A nanobody against an Imm50 family immunity protein

The starting design is a nanobody that rests all three CDR loops against the strands of its target, an Imm50 family immunity protein from Alphaproteobacteria. Every structure and binding change here is a computational prediction, not a measurement.

Target sequence: MRHPAQATGCTPRFHDAELLEITLSSNRQSTLRIHAWVMTDEVDSQGYFVQDKHVVVTVTLDQVTHVALSDFHLKGIIFDLRITRIDDAYQISWTGSYGVEGTLRAKQVSFDLCAGKP

Starting nanobody: QVQLVESGGGLVQAGGSLRLSCAASRRISDFAMVAWFRQAPGKEREFVAKIETFIRITTYGDSVKGRFTISRDNAEYLVYLQMDSLKPEDTAVYYCAAADEAYLFASGDRFQYWGQGTQVTVSS

Modelled complex:
């Protein structure tokens, strides 16, 4: 999976993200696990960006109060994940291929990257 | 209405240090991101550093990594840019910027709020 190099330097921070797992708990931490690639500025001989690293992104959520999920799919690609503040909580929303999308709202959110493949 | 005001710019010799401040009219924790940009005459605006406050990540531009540090004040209304080992090529107007939303897998960040800038001049 590769992305054509662009003439201007606005490159995605991550690309080809896959939603691996959602674990929801009413009384413990919930998690969202995502496999992604970190895009580099290097360009190969065919004009495509060199994909440098695999990462697993773990989003940890405390006190989830709202869950909306649709079309969870093994091969769904997440291409947009937004984090916003709503009142005294955080909302995480994503969209992707094949209608894979969701919204989670939680009191606390943290973000951890672990190098390597899932 | 959001206001961002930079301060702390000035003239400094190469190798020196300087700390910029960005004062916000809103608590820093209420923004998704706060960032520093810079622009030298005749050049495009360049990303310097950002704090993603909702997810607690800091990011630096390649040209300043290891020399600059972005941080926030315990009083919640200030963001700092500590600039060490300054070089003449760091000469620019430095701008504070902030955004209400963070994006992880989309192209580019979008900042809605900008300060007027503070001049930093590094002499050789």
């Amino acid at each position: 999976m590769r992305h054509p190099a662009q003439a201007t330097g606005c490159t995605p921070r991550f690309h080809d993200a896959e939603l691996l797992e959602i674990t929801l708990s009413s009384n413990r931490q919930s998690t969202l696990r995502i496999h992604a690639w970190v895009m580099t500025d290097e360009v190969d001989s065919q004009g495509y960006f060199v994909q440098d690293k695999h990462v697993v992104v773990t989003v940890t959520l405390d006190q989830v109060t709202h869950v909306a999920l649709s079309d969870f799919h093994l091969k769904g690609i997440i291409f947009d994940l937004r984090i916003t503040r709503i009142d005294d909580a955080y909302q995480i929303s994503w969209t992707g291929s094949y209608g894979v999308e969701g919204t989670l709202r939680a009191k606390q959110v943290s973000f951890d990257l672990c190098a390597g493949k899932p | 209405q959001v206001q961002l005001v930079e301060s702390g710019g000035g003239l400094v010799q190469a190798g020196g240090s300087l700390r910029l401040s960005c004062a916000a009219s809103r608590r820093i924790s209420d923004f998704a991101m706060v960032a520093w940009f810079r622009q030298a005459p005749g050049k495009e605006r360049e990303f310097v550093a950002k704090i993603e406050t909702f997810i607690r990540i800091t990011t630096y531009g390649d040209s300043v990594k290891g020399r600059f540090t972005i941080s926030r004040d315990n009083a919640e209304y200030l963001v700092y840019l500590q600039m060490d080992s300054l070089k003449p090529e760091d000469t620019a107007v430095y701008y504070c910027a902030a955004a209400d939303e963070a994006y992880l897998f989309a192209s580019g960040d979008r900042f809605q709020y900008w300060g007027q800038g503070t001049q930093v001049t590094v002499s050789s």

Numbering runs sequentially along each chain, not by an antibody scheme. In CDR3, A102 and L104 pair their backbones with target I83 and L81, while F105 nestles among target F14, A17, I34, I78 and L81. CDR2 adds hydrophobic contacts through F54 and I55, and CDR1 residue D30 forms a salt bridge with target R85. Each round makes one edit to the parent sequence, the best design so far.

Is binding tighter or looser after E101→F in CDR3? Looser, by prediction, so the edit is dropped. The glutamate lies against target T84, whereas the phenylalanine variant cannot be placed reliably. With target R82 and R85 nearby, an acid may suit this spot better than a hydrophobic ring.

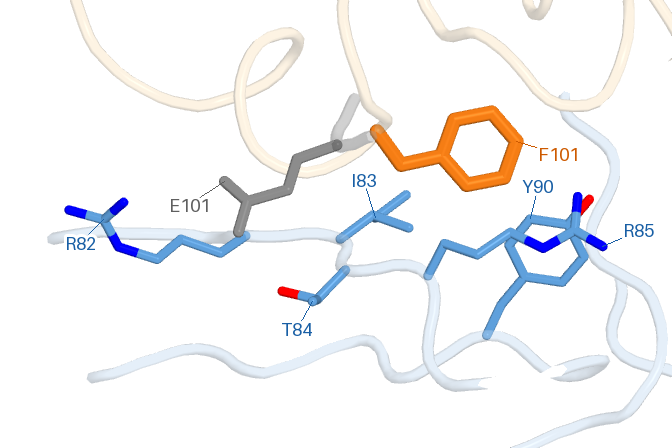
E101→F near target R82, I83, T84, R85 and Y90, with the old side chain gray, the new one orange and target residues blue. In every panel, a dashed line is a polar contact in that particular model; the text goes by what most predictions agree on, which may be fewer bonds.

Is it true that I55→L in CDR2 would impair recognition of the target? No, predicted recognition stays about level, and the parent sequence is retained. Isoleucine touches target F111, and leucine reaches both F111 and I83. The two similar hydrophobic side chains seem to serve equally well.

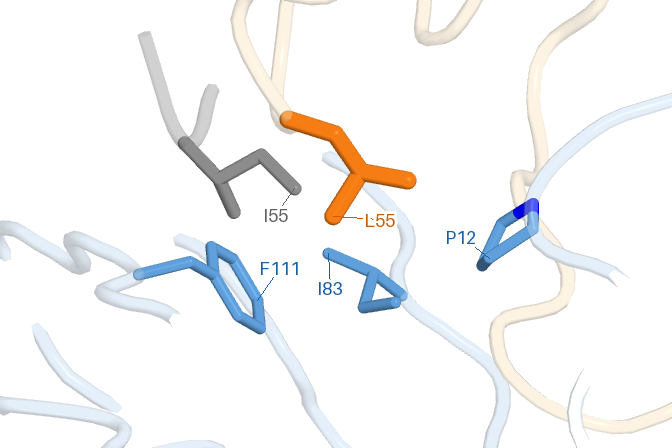
I55→L beside target P12, I83 and F111.

If the parent sequence acquires A32→L in CDR1, which way does binding move? Sharply upward in the model, and the edit is carried forward. Alanine only grazes target I83, but leucine rests against I83, T84 and Y90, probably filling space that a methyl group leaves empty. The nanobody also resettles: its F54 trades target T84, R85 and Y90 for F111, its I55 reaches target R13, and its D30 leans on target R85.

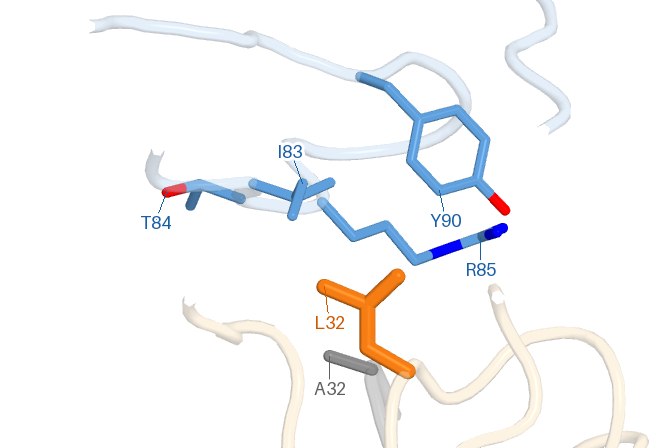
A32→L beside target I83, T84, R85 and Y90.

Does S107→P in CDR3 tighten or loosen binding? It is predicted to loosen it, so serine stays. Serine just brushes target C10, and proline keeps no lasting contact. Binder L104 loses its hydrogen bond to target R13 and its contact with V57, and binder I55 also leaves that arginine. Proline's constrained backbone may distort the loop.

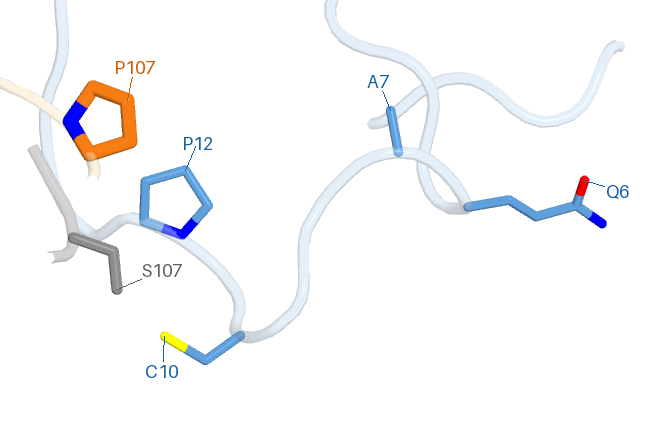
S107→P near target Q6, A7, C10 and P12.

The edit F105→L in CDR3 would impair recognition: true or false? True, and the predicted loss is large, so phenylalanine stays. Its ring contacts target F14, A17, I34, I78, D80 and L81, while the leucine variant finds no dependable placement. Hydrophobicity alone seems insufficient for this pocket.

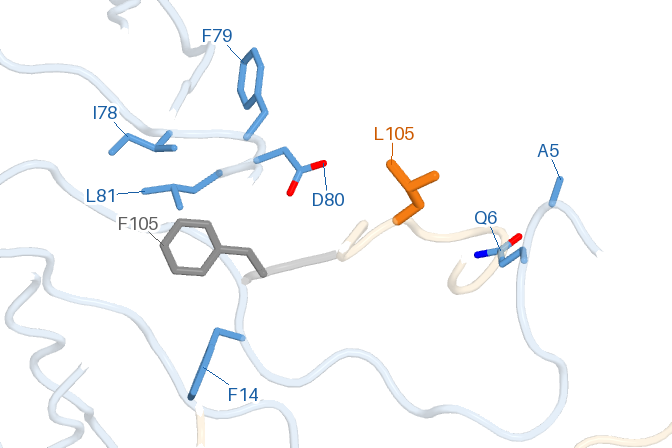
F105→L, with the variant laid onto the earlier design's pose, near target F14, I78, F79, D80 and L81.

Suppose the same position takes F105→W instead: where does binding go? Downward, the model predicts, and the edit is discarded. Tryptophan keeps target I78 and D80 and adds H15 and F79, but gives up F14, A17, I34 and L81. Binder L104 also loses target V57. The larger ring apparently cannot sit where phenylalanine does.

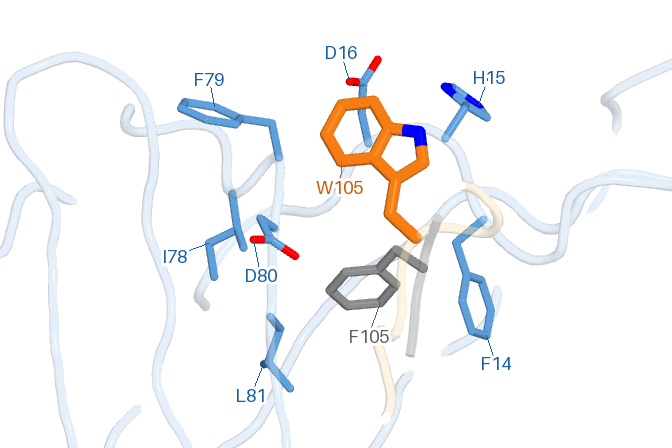
F105→W among target F14, H15, D16, I78, F79, D80 and L81.

Tighter or looser after F105→G? Far looser in the prediction, so the parent sequence stands. The ring's contacts give way to a backbone hydrogen bond with target D80. The nanobody shifts, and although its E101 and L104 gain contacts, its E52 and I55 lose target R13. The new contacts seemingly cannot repay the loss of the ring.

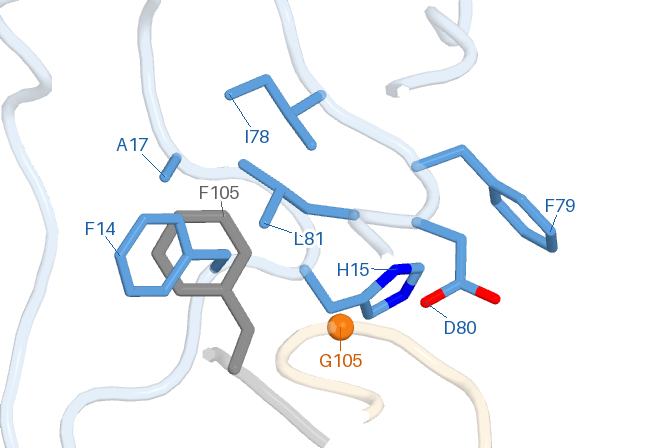
F105→G among target F14, H15, A17, I78, F79, D80 and L81.

Is it true that G108→Q in CDR3 would impair recognition? Yes, computed recognition falls steeply, and the edit is not kept. Glycine has no consistent target contact, and the glutamine variant yields no trustworthy arrangement, so contacts do not explain the loss.

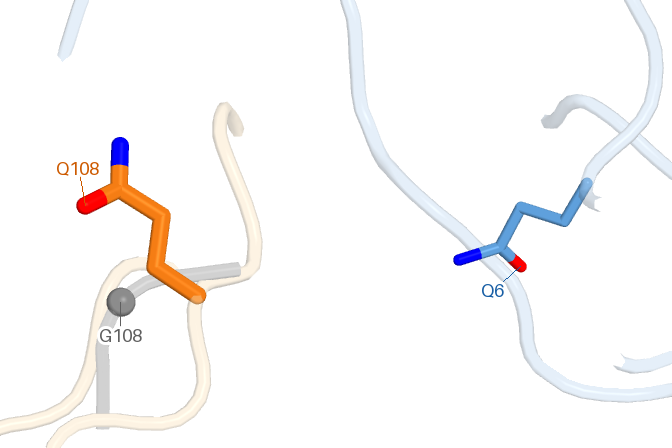
G108→Q near target Q6.

Were the parent sequence to gain E52→V in CDR2, how would binding move? Far downward, by prediction, so glutamate remains. It forms a salt bridge with target R13, whereas valine holds on to nothing. The pose changes, and binder I55, Y103 and L104 all lose that same arginine. The charge pair plausibly positions target R13 for these other partners.

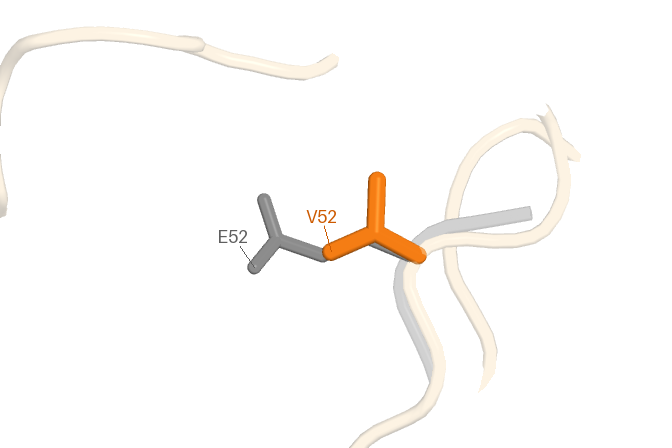
E52→V, with the old binder laid onto the new pose and no target residue close enough to draw.

Does L104→Q in CDR3 make binding tighter or looser? Much looser in the model, and leucine is retained. Leucine lies against target F14, V57 and L81, while its backbone bonds to target R13 and L81. The glutamine variant has no reliable pose. A polar amide is probably a poor match for these hydrophobic neighbors.

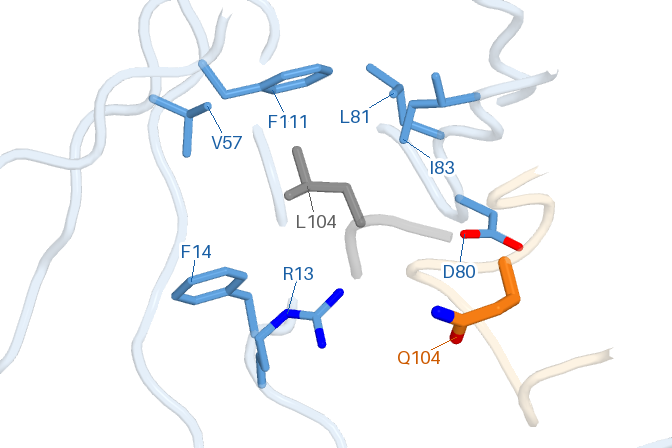
L104→Q, with the variant laid onto the earlier design's pose, near target R13, F14, V57, L81 and F111.

The edit S107→L would impair recognition: does that claim hold? It does, with a large predicted loss, so the edit is dropped. Where serine skims target C10, leucine presses on R13. The nanobody moves, and its E52, I55 and Y103 lose their hold on that arginine. One new contact seems to displace a more valuable network.

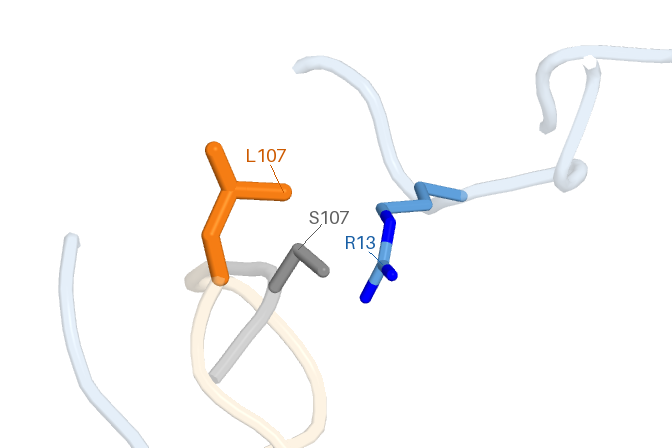
S107→L near target R13, with the old binder laid onto the new pose.

If the parent sequence acquires G108→Y, which way does binding move? Strongly upward, the model predicts, and Y108 joins L32 in the parent sequence. Tyrosine rests on target C10, where glycine has no steady partner. Binder A106 gains a backbone hydrogen bond to target R13, binder S107 pairs backbones with target T11, and binder K50 no longer sits near the like-charged arginine. Since glutamine fares badly here, the benefit probably comes from the ring seating the loop, not simply from added bulk.

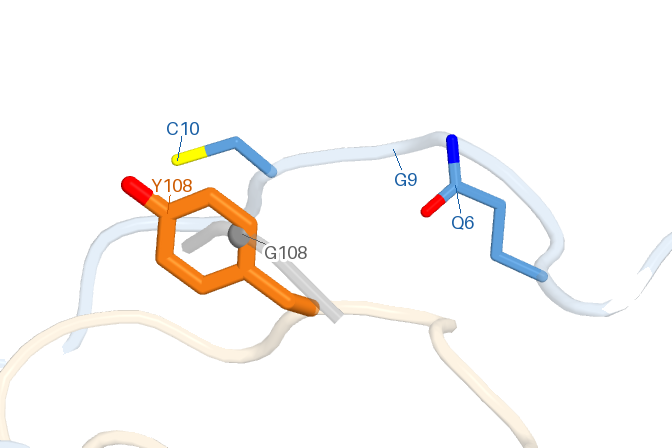
G108→Y beside target Q6, G9 and C10.

Tighter or looser after Y103→P in CDR3? Far looser, as computed, so tyrosine stays. It lies across target D80 and R82 and makes a backbone hydrogen bond to R13, while proline keeps only R82. Despite gains elsewhere, binder I55 and L104 lose target R13, and binder D100 loses side contact with target R85. Both the missing ring and the constrained backbone may contribute.

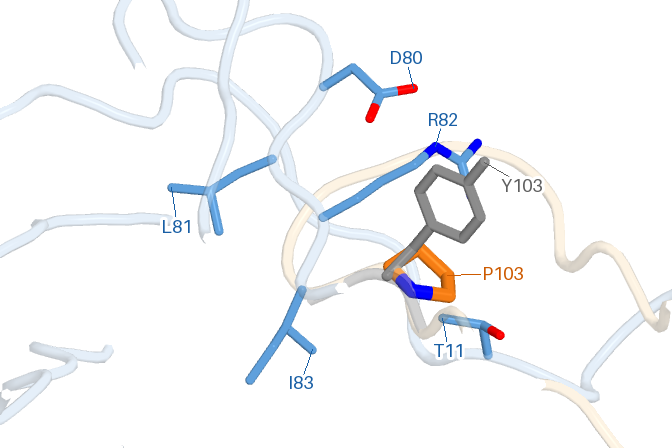
Y103→P near target T11, D80, L81, R82 and I83.

Is it true that S107→D would impair recognition? Yes, predicted recognition weakens, and serine is kept. Its backbone now pairs with target T11, whereas aspartate pairs with C10 and touches P12. Binder I55 and A106 lose target R13, and binder F105 loses its backbone bond to target F14. As with proline and leucine, replacing serine seems to unsettle the neighboring contacts.

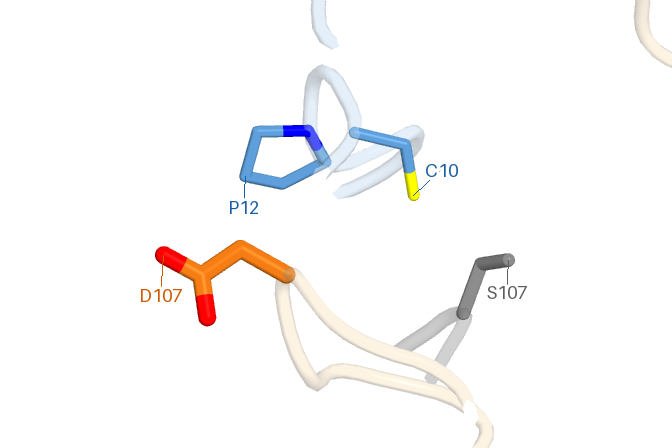
S107→D near target C10 and P12, with the old binder laid onto the new pose.

Suppose CDR3 takes D100→Y: where does binding go? Steeply downward in the prediction, so the edit is discarded. Both residues touch target R85 and pair with its backbone, but only aspartate complements its charge. The nanobody also shifts. Its K65 gains a salt bridge with target D41, but its K50 approaches target R13, and its F105 loses backbone bonds to target R13 and F14. The lost charge or the displacement could be responsible.

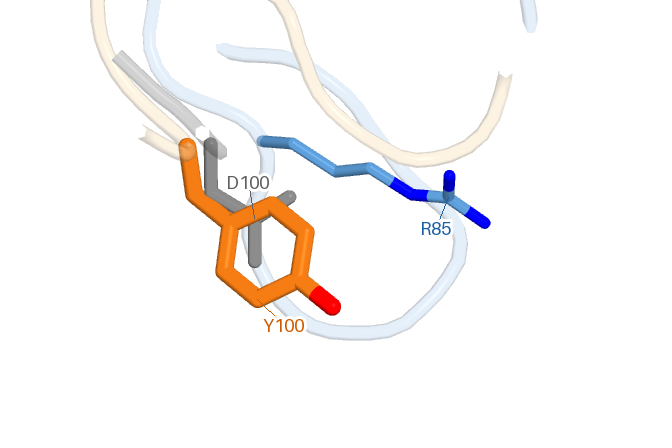
D100→Y beside target R85.

Does Y103→S tighten or loosen binding? It is expected to loosen it greatly, and the parent sequence stands. Serine keeps the backbone bond to target R13 and adds hydrogen bonds to D80 and the L81 backbone. However, the ring's packing against target D80 and R82 is gone, and binder K50 nears target R13. Together with the proline round, this suggests that the broad aromatic surface matters.

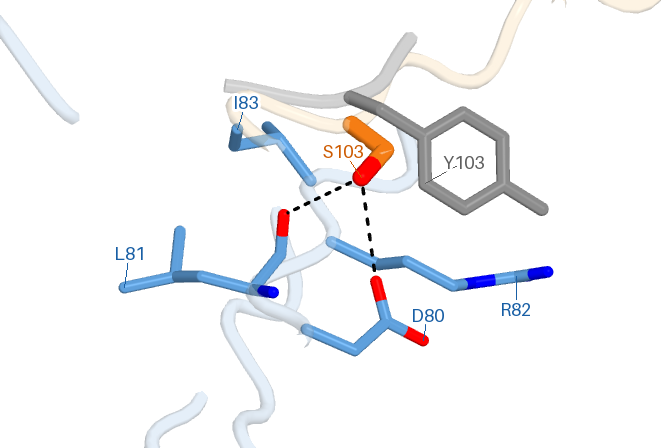
Y103→S beside target D80, L81, R82 and I83.

The edit F105→N would impair recognition: true or false? True, by a wide predicted margin, so phenylalanine remains. It fills its pocket and now pairs backbones with target R13 and F14, while the asparagine variant cannot be placed with confidence. A small polar amide likely offers neither the shape nor the hydrophobic surface needed.

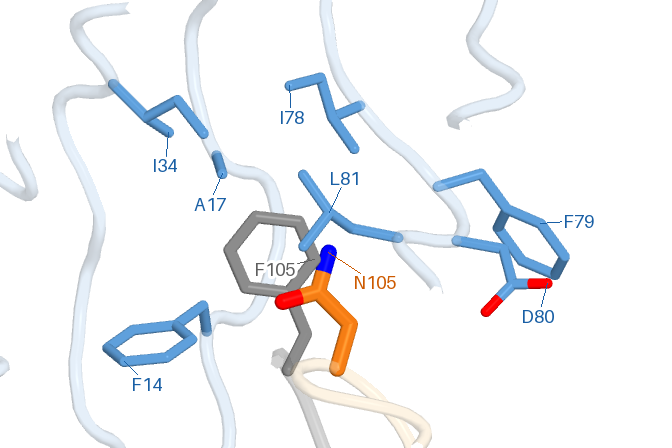
F105→N among target F14, A17, I34, I78, F79, D80 and L81.

Were the parent sequence to gain F54→N in CDR2, how would binding move? Far downward in the model, and the edit is not kept. Phenylalanine sits against target I83 and F111, and no convincing pose emerges with asparagine. Losing hydrophobic cover over this patch is the likely cost.

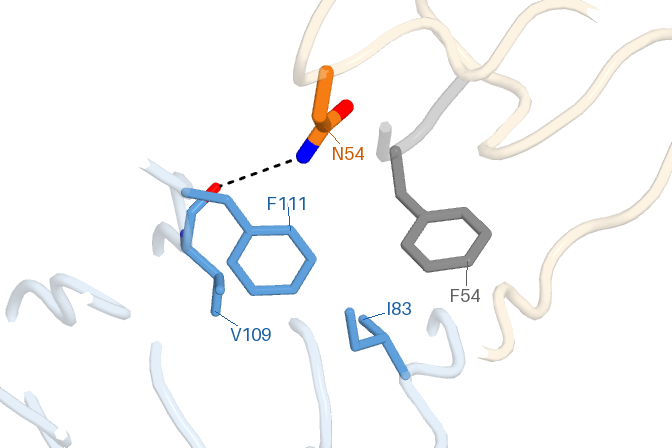
F54→N near target I83, V109 and F111.

The best design overall carries A32→L and G108→Y. It is predicted to bind far better than the start, with a confidently modelled interface.

Final nanobody: QVQLVESGGGLVQAGGSLRLSCAASRRISDFLMVAWFRQAPGKEREFVAKIETFIRITTYGDSVKGRFTISRDNAEYLVYLQMDSLKPEDTAVYYCAAADEAYLFASYDRFQYWGQGTQVTVSS

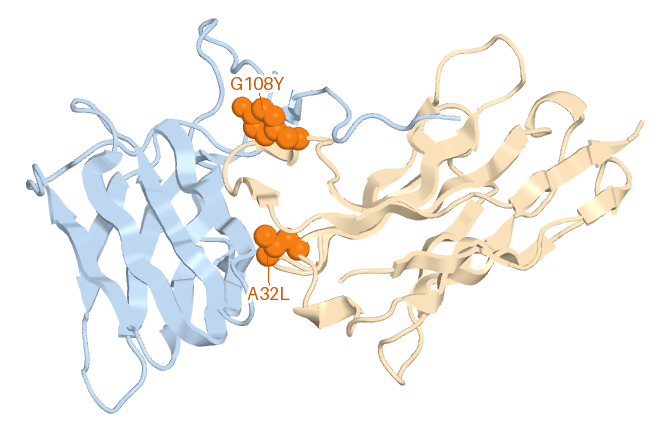
The whole final complex, with the target pale blue, the binder pale orange and the side chains changed by A32→L and G108→Y as orange spheres.

Against this target, the predictions favor a CDR3 that pairs its backbone with target L81, I83 and R85 on one side and T11, R13 and F14 on the other. Within that loop they favor phenylalanine at 105 for the hydrophobic pocket, leucine at 104, tyrosine at 103 across target D80 and R82, and tyrosine at 108 against target C10. Binder L32, F54 and either isoleucine or leucine at 55 cover the surface around target I83, Y90 and F111. Acids at binder 52, 100 and 101 complement target R13, R85 and R82 respectively.

The predictions disfavor hydrophobic replacements for those acids, polar amides at binder 54, 104, 105 or 108, a smaller or larger side chain at 105, and loss of the ring at 103. They also prefer serine at binder 107 to proline, leucine or aspartate, each of which costs other residues their contacts with target R13.